# Recognition of an arginine-rich site on a DsrE family protein by a two-helix minibinder

One arginine on the target's surface sits in a loop and is reached from both helices of the binder. It is the most distinctive feature of this site: a long, positively charged side chain that can pair with an acid, accept an aromatic ring against it, or repel another positive charge. The target is a DsrE family protein from Verrucomicrobiota, and the binder is a minibinder of 66 residues. Every structure and every outcome described here came from calculation, not from an experiment, and whether any of these designs really binds is unknown.

Target sequence: MKNAIIILSDPRAGSDEATSRLLNALAFADECQRNADELEIVFAGTGTRWPQELAKPTHPAHTRYSALREHVRGASRSCAVRNDAVPGLEAVGVPLIADNLVPGSQGVASLRRYVADGWHVTTF

Starting design: NPYAEPLTRRTALRLLRSDLRRYLRARRRARRSGGDPGSAAARQARREARYVRDQARRYADYFARN

Predicted structure:
């Protein structure tokens, strides 16, 4: 099975919802890994702010995230620019994705590429 | 904002280099797994190779129009 996990929730939302969405995304990713699925994790929108937070050893999801780190494909470039996330992403080695070359944008991550390649796409 | 830069040829080459490094890591993993062409590591390496080729074509097409 091929699973693409798209994390959109905002760590700065200041609510349990954002934390709950992230923890459920990581739980699903772990289930995929345990079942030997092909797995890619993409941060998009406000979700581009997560990798810098998750890299902090004091973050409650740090250990689970670190165990899944090899499955992190990257973060949408245009989204990261709009959300001031590029320096944080570079600092933690999460690559920028620009395979949807929307005219006038800084390059966006393509979600349709996953669908076209037969991946299940789940958003959080 | 210095990170609001439009997609330039220089930036595209930097991104493509990053994609290539990911392919090379996947290829190394496939070799360490005994070379089974049906393994998950081998399938990932083939996906990454195809992705690098497709990205190079997308950038070439993009800059030819712009």
């Amino acid at each position: 099975m091929k699973n693409a996990i798209i994390i959109l929730s905002d760590p700065r939302a200041g609510s349990d919802e954002a934390t709950s969405r992230l923890l459920n995304a990581l739980a699903f990713a772990d289930e995929c890994q345990r079942n030997a699925d092909e797995l890619e994790i993409v941060f998009a929108g406000t979700g581009t702010r997560w990798p810098q937070e998750l890299a902090k050893p004091t973050h409650p999801a740090h250990t689970r995230y670190s165990a899944l780190r090899e499955h992190v494909r990257g973060a949408s470039r245009s989204c990261a620019v709009r959300n001031d996330a590029v320096p944080g992403l570079e600092a933690v080695g999460v690559p920028l994705i620009a395979d949807n070359l929307v005219p006038g944008s800084q390059g966006v991550a393509s979600l349709r590429r996953y669908v076209a390649d037969g991946w299940h796409v789940t958003t959080f | 904002n210095p990170y609001a830069e439009p997609l330039t040829r220089r930036t595209a080459l930097r991104l493509l280099r990053s994609d290539l490094r990911r392919y090379l890591r996947a290829r190394r993993r496939a070799r360490r797994s005994g070379g089974d062409p049906g393994s998950a590591a081998a399938r990932q390496a083939r996906r990454e190779a195809r992705y690098v080729r497709d990205q190079a074509r997308r950038y070439a097409d993009y800059f030819a129009r712009n």

The arginine is target Arg73. Two more, Arg77 and Arg113, lie in helices nearby, while Glu38 and Glu40 form an acidic patch on strands. A loop running from Pro95 to Gln106 adds a greasier surface, including Leu96, Ile97, Ala98 and Leu101. In the starting design, binder helix 1 placed Asp19 in a salt bridge with Arg73 and Leu15 against Leu96. Helix 2 paired Arg43 and Arg47 with Glu38, set Tyr51 against Arg73, Asp99 and Arg113, and rested Tyr59 and Tyr62 on Leu101. The binder's first loop gave a backbone hydrogen bond from Ala4 to Gln106. This design was the first incumbent.

Step 1. Y3L, in the binder's first loop, was combined with R58Q, on helix 2. The pair was computed to be strongly unfavorable, and the incumbent stayed. Tyr3 had made no steady contact with the target, while Arg58 had packed against Asp99. With Leu3 and Gln58 the model settled on no dependable arrangement, so no new contacts could be read. Glutamine lacks arginine's positive charge, which may have mattered beside Asp99, but the two substitutions were not separated here.

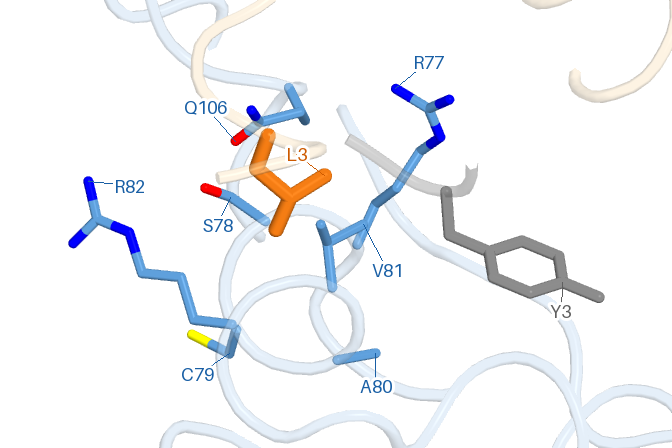
Close-up of Y3L laid onto the earlier design's pose, with the old side chain in gray, the new one in orange and target residues, among them Arg77, Ala80 and Gln106, in blue. Here and below, any dashes link polar atoms that lie close in one sampled model; the text goes by what most predictions agree on, which may be fewer bonds.

Step 2. Y3I was tried alone on the starting design. It too was computed to be strongly unfavorable, and was not carried forward. The tyrosine it replaced had no steady partner on the target, and the variant gave no reliable pose. The contacts therefore do not explain the loss. Isoleucine lacks both the ring and the hydroxyl of tyrosine, and either may have served the binder itself.

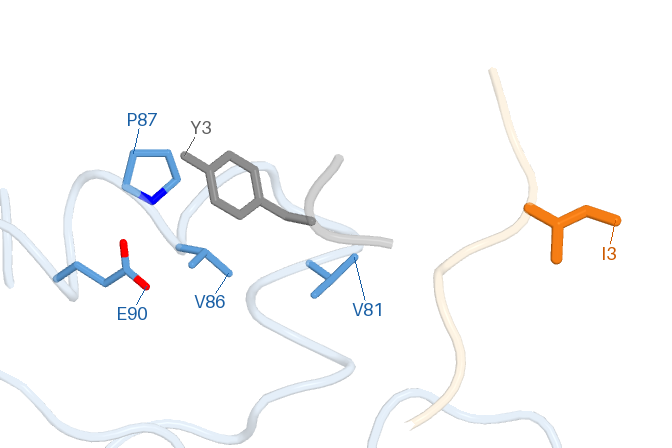
Close-up of Y3I laid onto the earlier design's pose, with target residues Val81, Val86, Pro87 and Glu90.

Step 3. Y51Q changed the middle of helix 2. The prediction was heavily unfavorable, leaving the incumbent in place. Tyr51 had hydrogen-bonded to Arg73 and Asp99 and packed on both, as well as on Arg113. Gln51 could not be placed with confidence. Glutamine is polar but has no aromatic ring, so the likely cost was the broad surface that had lain against the two arginines.

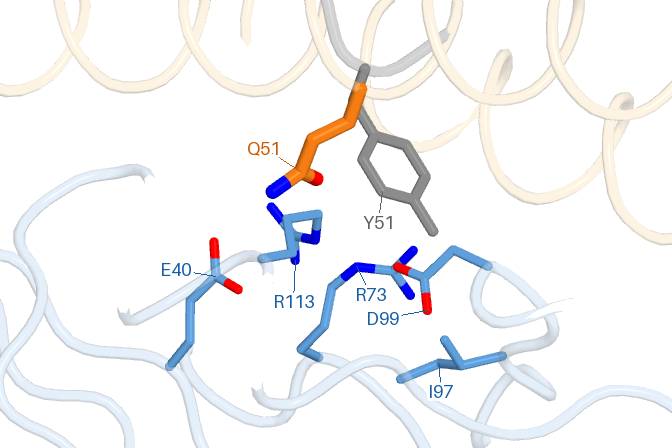
Close-up of Y51Q laid onto the earlier design's pose, with target residues Arg73, Ile97, Asp99 and Arg113 among those drawn.

Step 4. T11Q was made near the start of helix 1. It was computed to be unfavorable, though less severely than the steps before it, and the incumbent was kept. Thr11 had only grazed target Arg77, and no trustworthy pose emerged for Gln11. Glutamine is longer but uncharged, so it probably offered the arginine no strong partner. So slight an original contact does not fully account for the result.

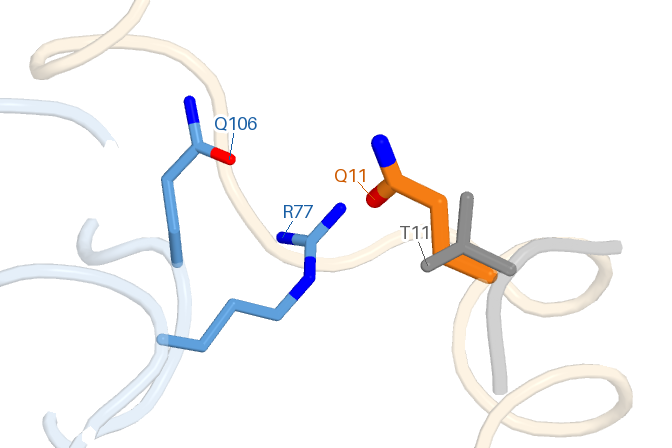
Close-up of T11Q, with target residues Arg77 and Gln106.

Step 5. Y51W returned to the middle of helix 2. This substitution was computed to be favorable and became the new incumbent. Tyr51's hydrogen bonds to Arg73 and Asp99 were gone; Trp51 instead packed on Arg73, Ile97 and Arg113. Elsewhere, Leu7 now packed on Leu101, the side chain of Arg22 hydrogen-bonded to the backbone of Glu70 and Val72, and binder Glu48 no longer sat close to the like-charged Glu40. The larger aromatic surface of tryptophan may have more than repaid the lost hydrogen bonds.

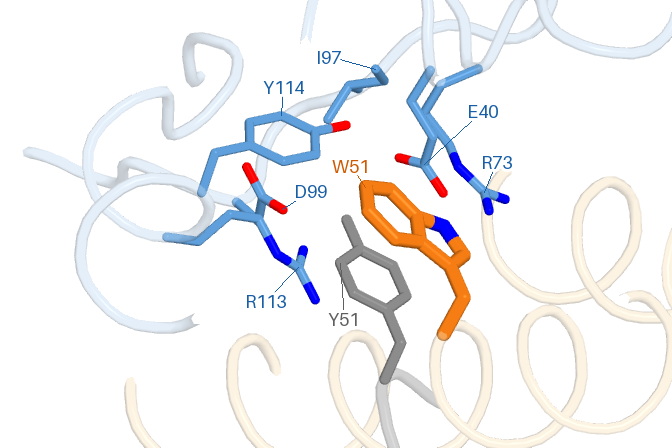
Close-up of Y51W, with target residues Arg73, Ile97, Asp99 and Arg113 among those drawn.

Step 6. E48Q, one helix position past Arg47, removed a negative charge. It was computed to be strongly unfavorable, so Glu48 remained. In the incumbent, Glu48 formed a salt bridge with Arg73; Gln48 merely brushed Glu40. Asp19 took up a salt bridge with Arg73, Arg22 formed one with Glu40, and the backbone of Trp51 hydrogen-bonded to Arg113. In exchange, Arg22 lost its hydrogen bonds to the backbone of Glu70 and Arg73. The neutral side chain could not replace the charge pairing, and the new contacts apparently did not compensate.

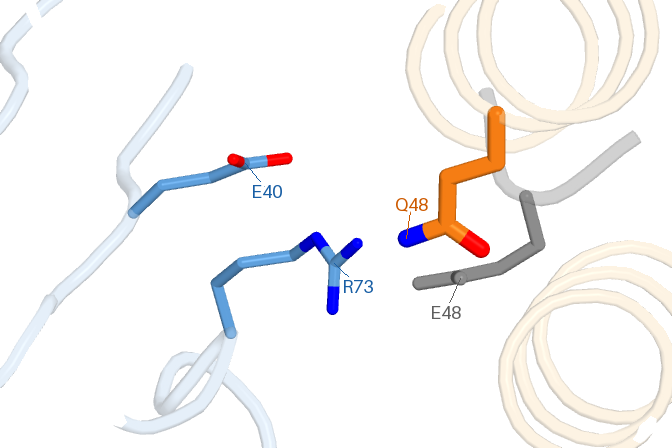
Close-up of E48Q, with target residues Glu40 and Arg73.

Step 7. R22Y, on helix 1, was paired with N66E, at the binder's last residue. Together they were computed to be strongly unfavorable, and the incumbent stood. Arg22's side chain had hydrogen-bonded to the backbone of Glu70, Val72 and Arg73, and packed on Arg73 despite their like charges. Asn66 had packed on Pro103. Neither new residue could be placed reliably. Tyrosine has fewer hydrogen-bonding groups than arginine, a plausible source of loss, but this pairing did not show how much each substitution contributed.

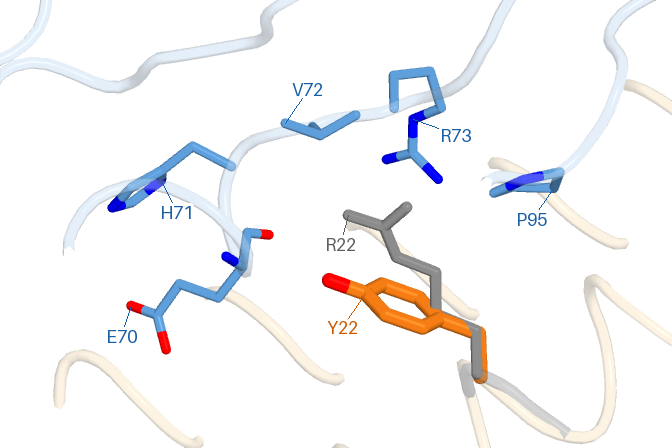
Close-up of R22Y laid onto the earlier design's pose, with target residues Glu70, Val72, Arg73 and Pro95 among those drawn.

Step 8. L7F, in the first loop, was joined by L15I, on helix 1. The combination was computed to be neither favorable nor unfavorable to any clear degree, and the incumbent was retained. Phe7 packed on Ala98 as well as Leu101, whereas Leu7 had packed on Leu101 alone. Leu15 had rested on Leu96; Ile15 made only light contact with Arg77, Leu96 and Ala98. A gain at one position may have offset a loss at the other, though the pair cannot prove it.

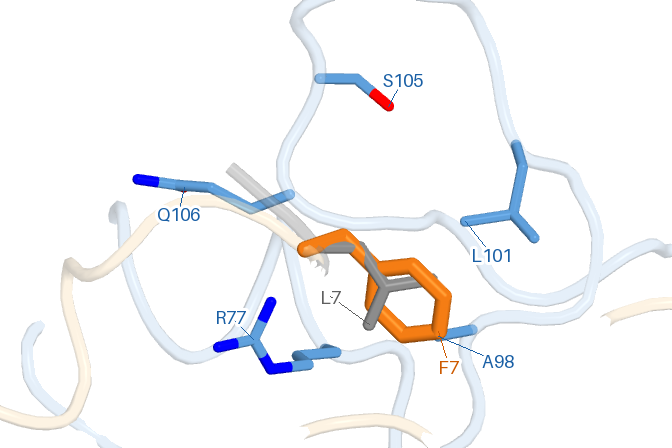
Close-up of L7F, with target residues Arg77, Ala98, Leu101, Ser105 and Gln106.

Step 9. R22Y appeared again, this time with R47E on helix 2. The outcome was computed to be strongly unfavorable, and neither substitution was kept. Arg22 gave up the backbone hydrogen bonds described above, and Arg47 its salt bridges with Glu38 and Glu40. The model found no convincing pose. Glu47 would put a negative charge where the target is already acidic, so repulsion probably added to the problem, but the share due to each substitution stayed unresolved.

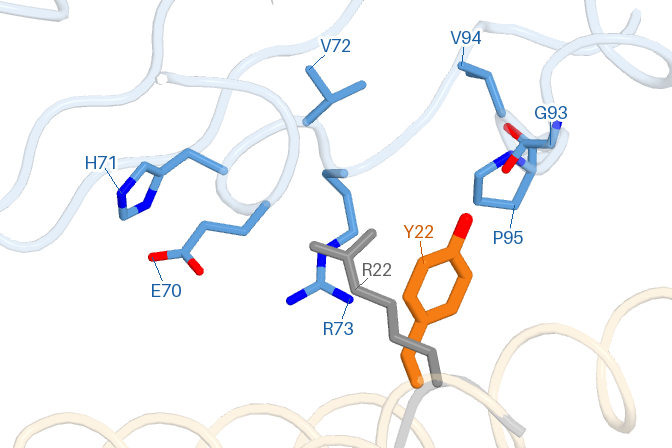
Close-up of R22Y laid onto the earlier design's pose, with target residues Glu70, Val72, Arg73 and Pro95 among those drawn.

Step 10. W51F kept an aromatic ring on helix 2 but made it smaller. It was computed to be strongly unfavorable, and Trp51 was retained. Phe51 still packed on Arg73 and Arg113, but touched Asp99 instead of Ile97, and the whole pose shifted. Tyr3 gained packing on Ser105, Leu15 on Arg77, and Gln55 a hydrogen bond to the backbone of Ala98. Leu7 lost Leu101, and Arg22 lost the backbone of Glu70 and Arg73. The smaller ring probably held the arrangement less well.

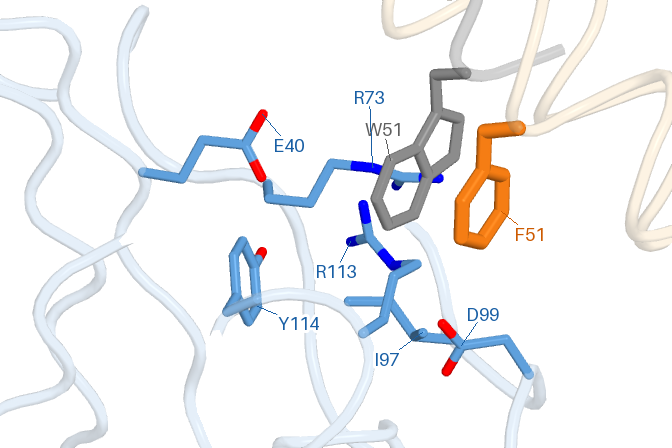
Close-up of W51F, with target residues Arg73, Ile97, Asp99 and Arg113 among those drawn.

Step 11. E5P, in the first loop, was combined with W51Y, which restored the starting residue on helix 2. The pair was computed to be strongly unfavorable, and the incumbent did not change. Glu5 had touched Arg77 and Gln106 only lightly, while Trp51 had packed on Arg73, Ile97 and Arg113. No dependable pose was found. Losing tryptophan's larger surface is one likely cause; losing Glu5's negative charge near Arg77 is another, and the two remained entangled.

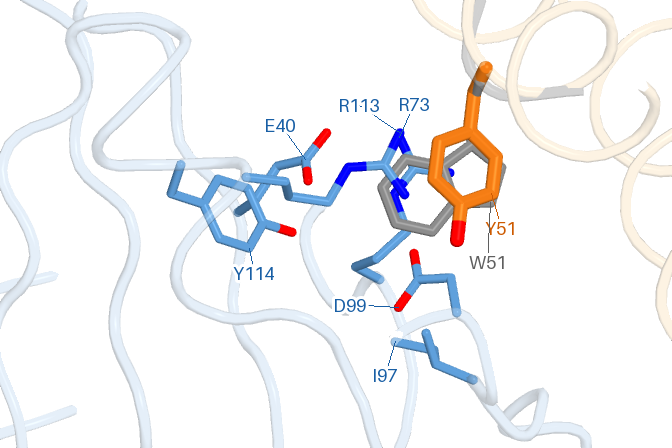
Close-up of W51Y laid onto the earlier design's pose, with target residues Arg73, Ile97, Asp99 and Arg113 among those drawn.

Step 12. L7I, in the first loop, was made together with T11D, on helix 1. The pair was computed to be favorable and was carried forward as the new incumbent. Ile7 packed on Leu101 and Gln106 and kept the backbone-to-backbone hydrogen bond with Ser105. Asp11 packed on Arg77 and formed a salt bridge with it, where Thr11 had made only slight contact. Opposite charges offer a natural explanation for a gain at position 11, but the two substitutions were not tested apart.

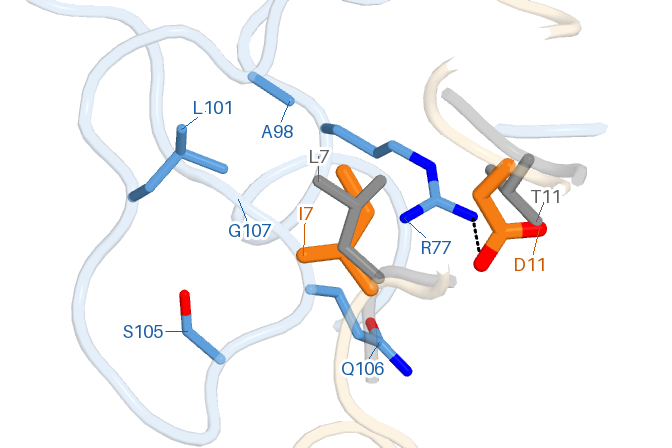
Close-up of L7I and T11D, with target residues Arg77, Leu101, Ser105 and Gln106 among those drawn.

Step 13. R22Y was now tested by itself. It was computed to be strongly unfavorable, and Arg22 stayed. The side-chain hydrogen bonds to the backbone of Glu70, Val72 and Arg73 were again at stake, and Tyr22 yielded no reliable pose. This showed that the substitution was harmful in the predictions without any companion. Tyrosine's ring apparently could not stand in for arginine's hydrogen-bonding capacity, even beside another arginine.

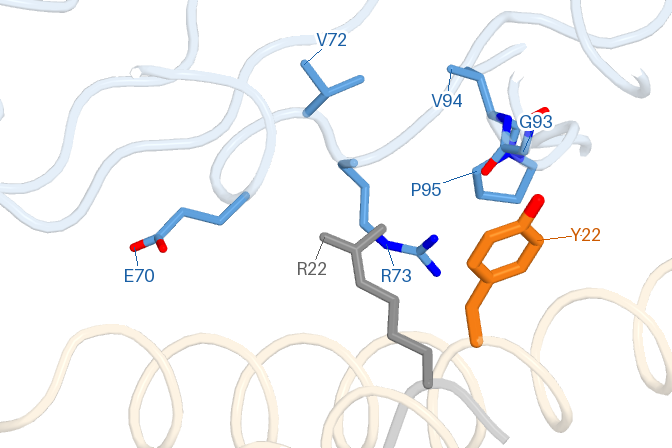
Close-up of R22Y, with target residues Glu70, Val72, Arg73 and Pro95 among those drawn.

Step 14. I7F placed an aromatic ring in the first loop. It was computed to be favorable, and the incumbent was replaced. Phe7 kept Ile7's packing on Leu101 and Gln106 and its backbone hydrogen bond with Ser105, while adding Arg77 and Ala98. Arg47 lost its salt bridge with Glu40 and its packing on Trp119. The larger, flat side chain likely covered more of the loop, outweighing those losses.

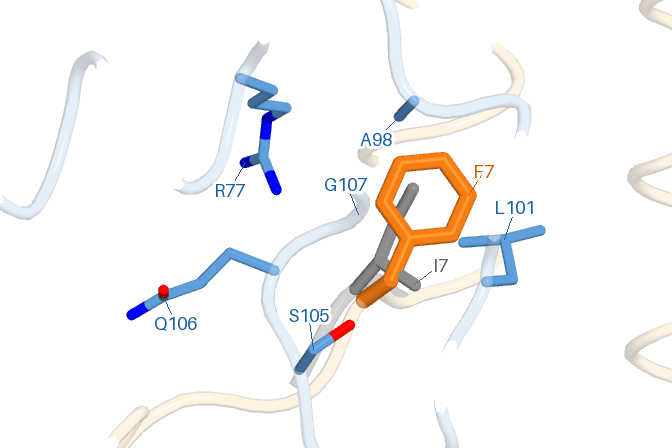
Close-up of I7F, with target residues Arg77, Ala98, Leu101, Ser105 and Gln106 among those drawn.

Step 15. Y3R put a positive charge in the first loop. It was computed to be unfavorable, and Tyr3 was retained. Tyr3 had barely met Gln106, and Arg3 had no steady contact at all. Arg58 gained packing on Arg113, but Phe7 lost Arg77 and Arg22 lost its packing on Arg73. Losing the tyrosine ring may have disturbed the loop, although the direct contacts at position 3 explain little.

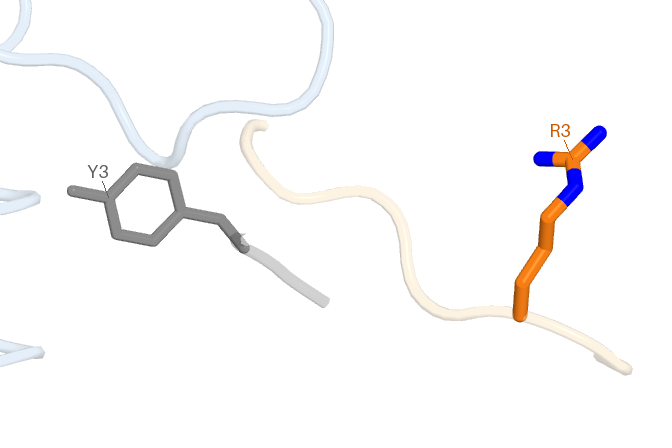
Close-up of Y3R, with the old binder laid onto the new pose and no target residue near enough to be drawn.

Step 16. W51Y was tried alone on the current incumbent. It was computed to be strongly unfavorable, and Trp51 stayed. The tryptophan had packed on Arg73, Ile97 and Arg113; Tyr51 gave no confident arrangement. Tyrosine is aromatic too, so the ring alone was evidently not enough here, and the greater size of tryptophan is the likelier distinction.

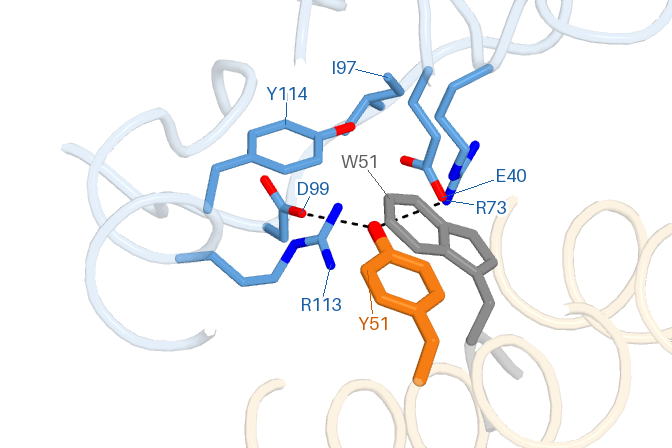
Close-up of W51Y, with target residues Arg73, Ile97, Asp99 and Arg113 among those drawn.

The best design overall was the one reached at step 14. It differs from the starting design by L7F, T11D and Y51W, and was computed to be far more favorable.

Final design: NPYAEPFTRRDALRLLRSDLRRYLRARRRARRSGGDPGSAAARQARREARWVRDQARRYADYFARN

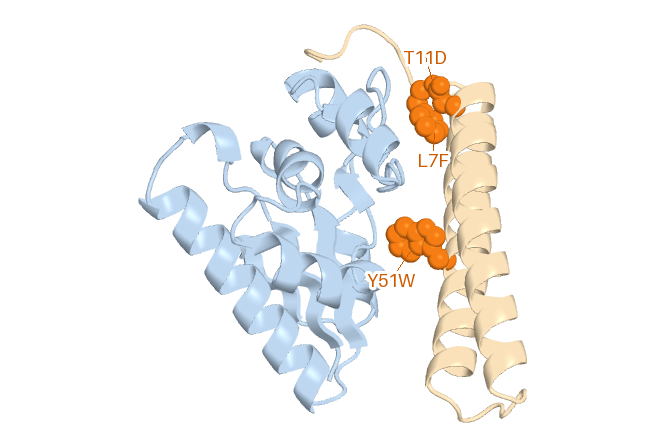
The whole final complex, with the target in pale blue, the binder in pale orange and the side chains that differ from the start shown as orange spheres.

What this target wants, according to the predictions, is a binder that treats its arginines as partners. Position 51 favors tryptophan, against Arg73, Ile97 and Arg113; tyrosine, phenylalanine and glutamine all fared worse there. Position 48 favors glutamate, whose charge pairs with Arg73. Position 22 favors arginine, because its side chain reaches the backbone of Glu70, Val72 and Arg73, and tyrosine is best avoided. Position 7 favors phenylalanine over isoleucine, over the greasy loop around Ala98 and Leu101. Aspartate at position 11 looks well matched to Arg77, although it was tested only alongside L7I; uncharged glutamine did poorly there. Arg47 faces the acidic patch, and reversing its charge looks unwise, though that was tried only together with R22Y. Tyrosine at position 3 is worth keeping, since leucine, isoleucine and arginine all accompanied losses, for reasons its few contacts do not reveal.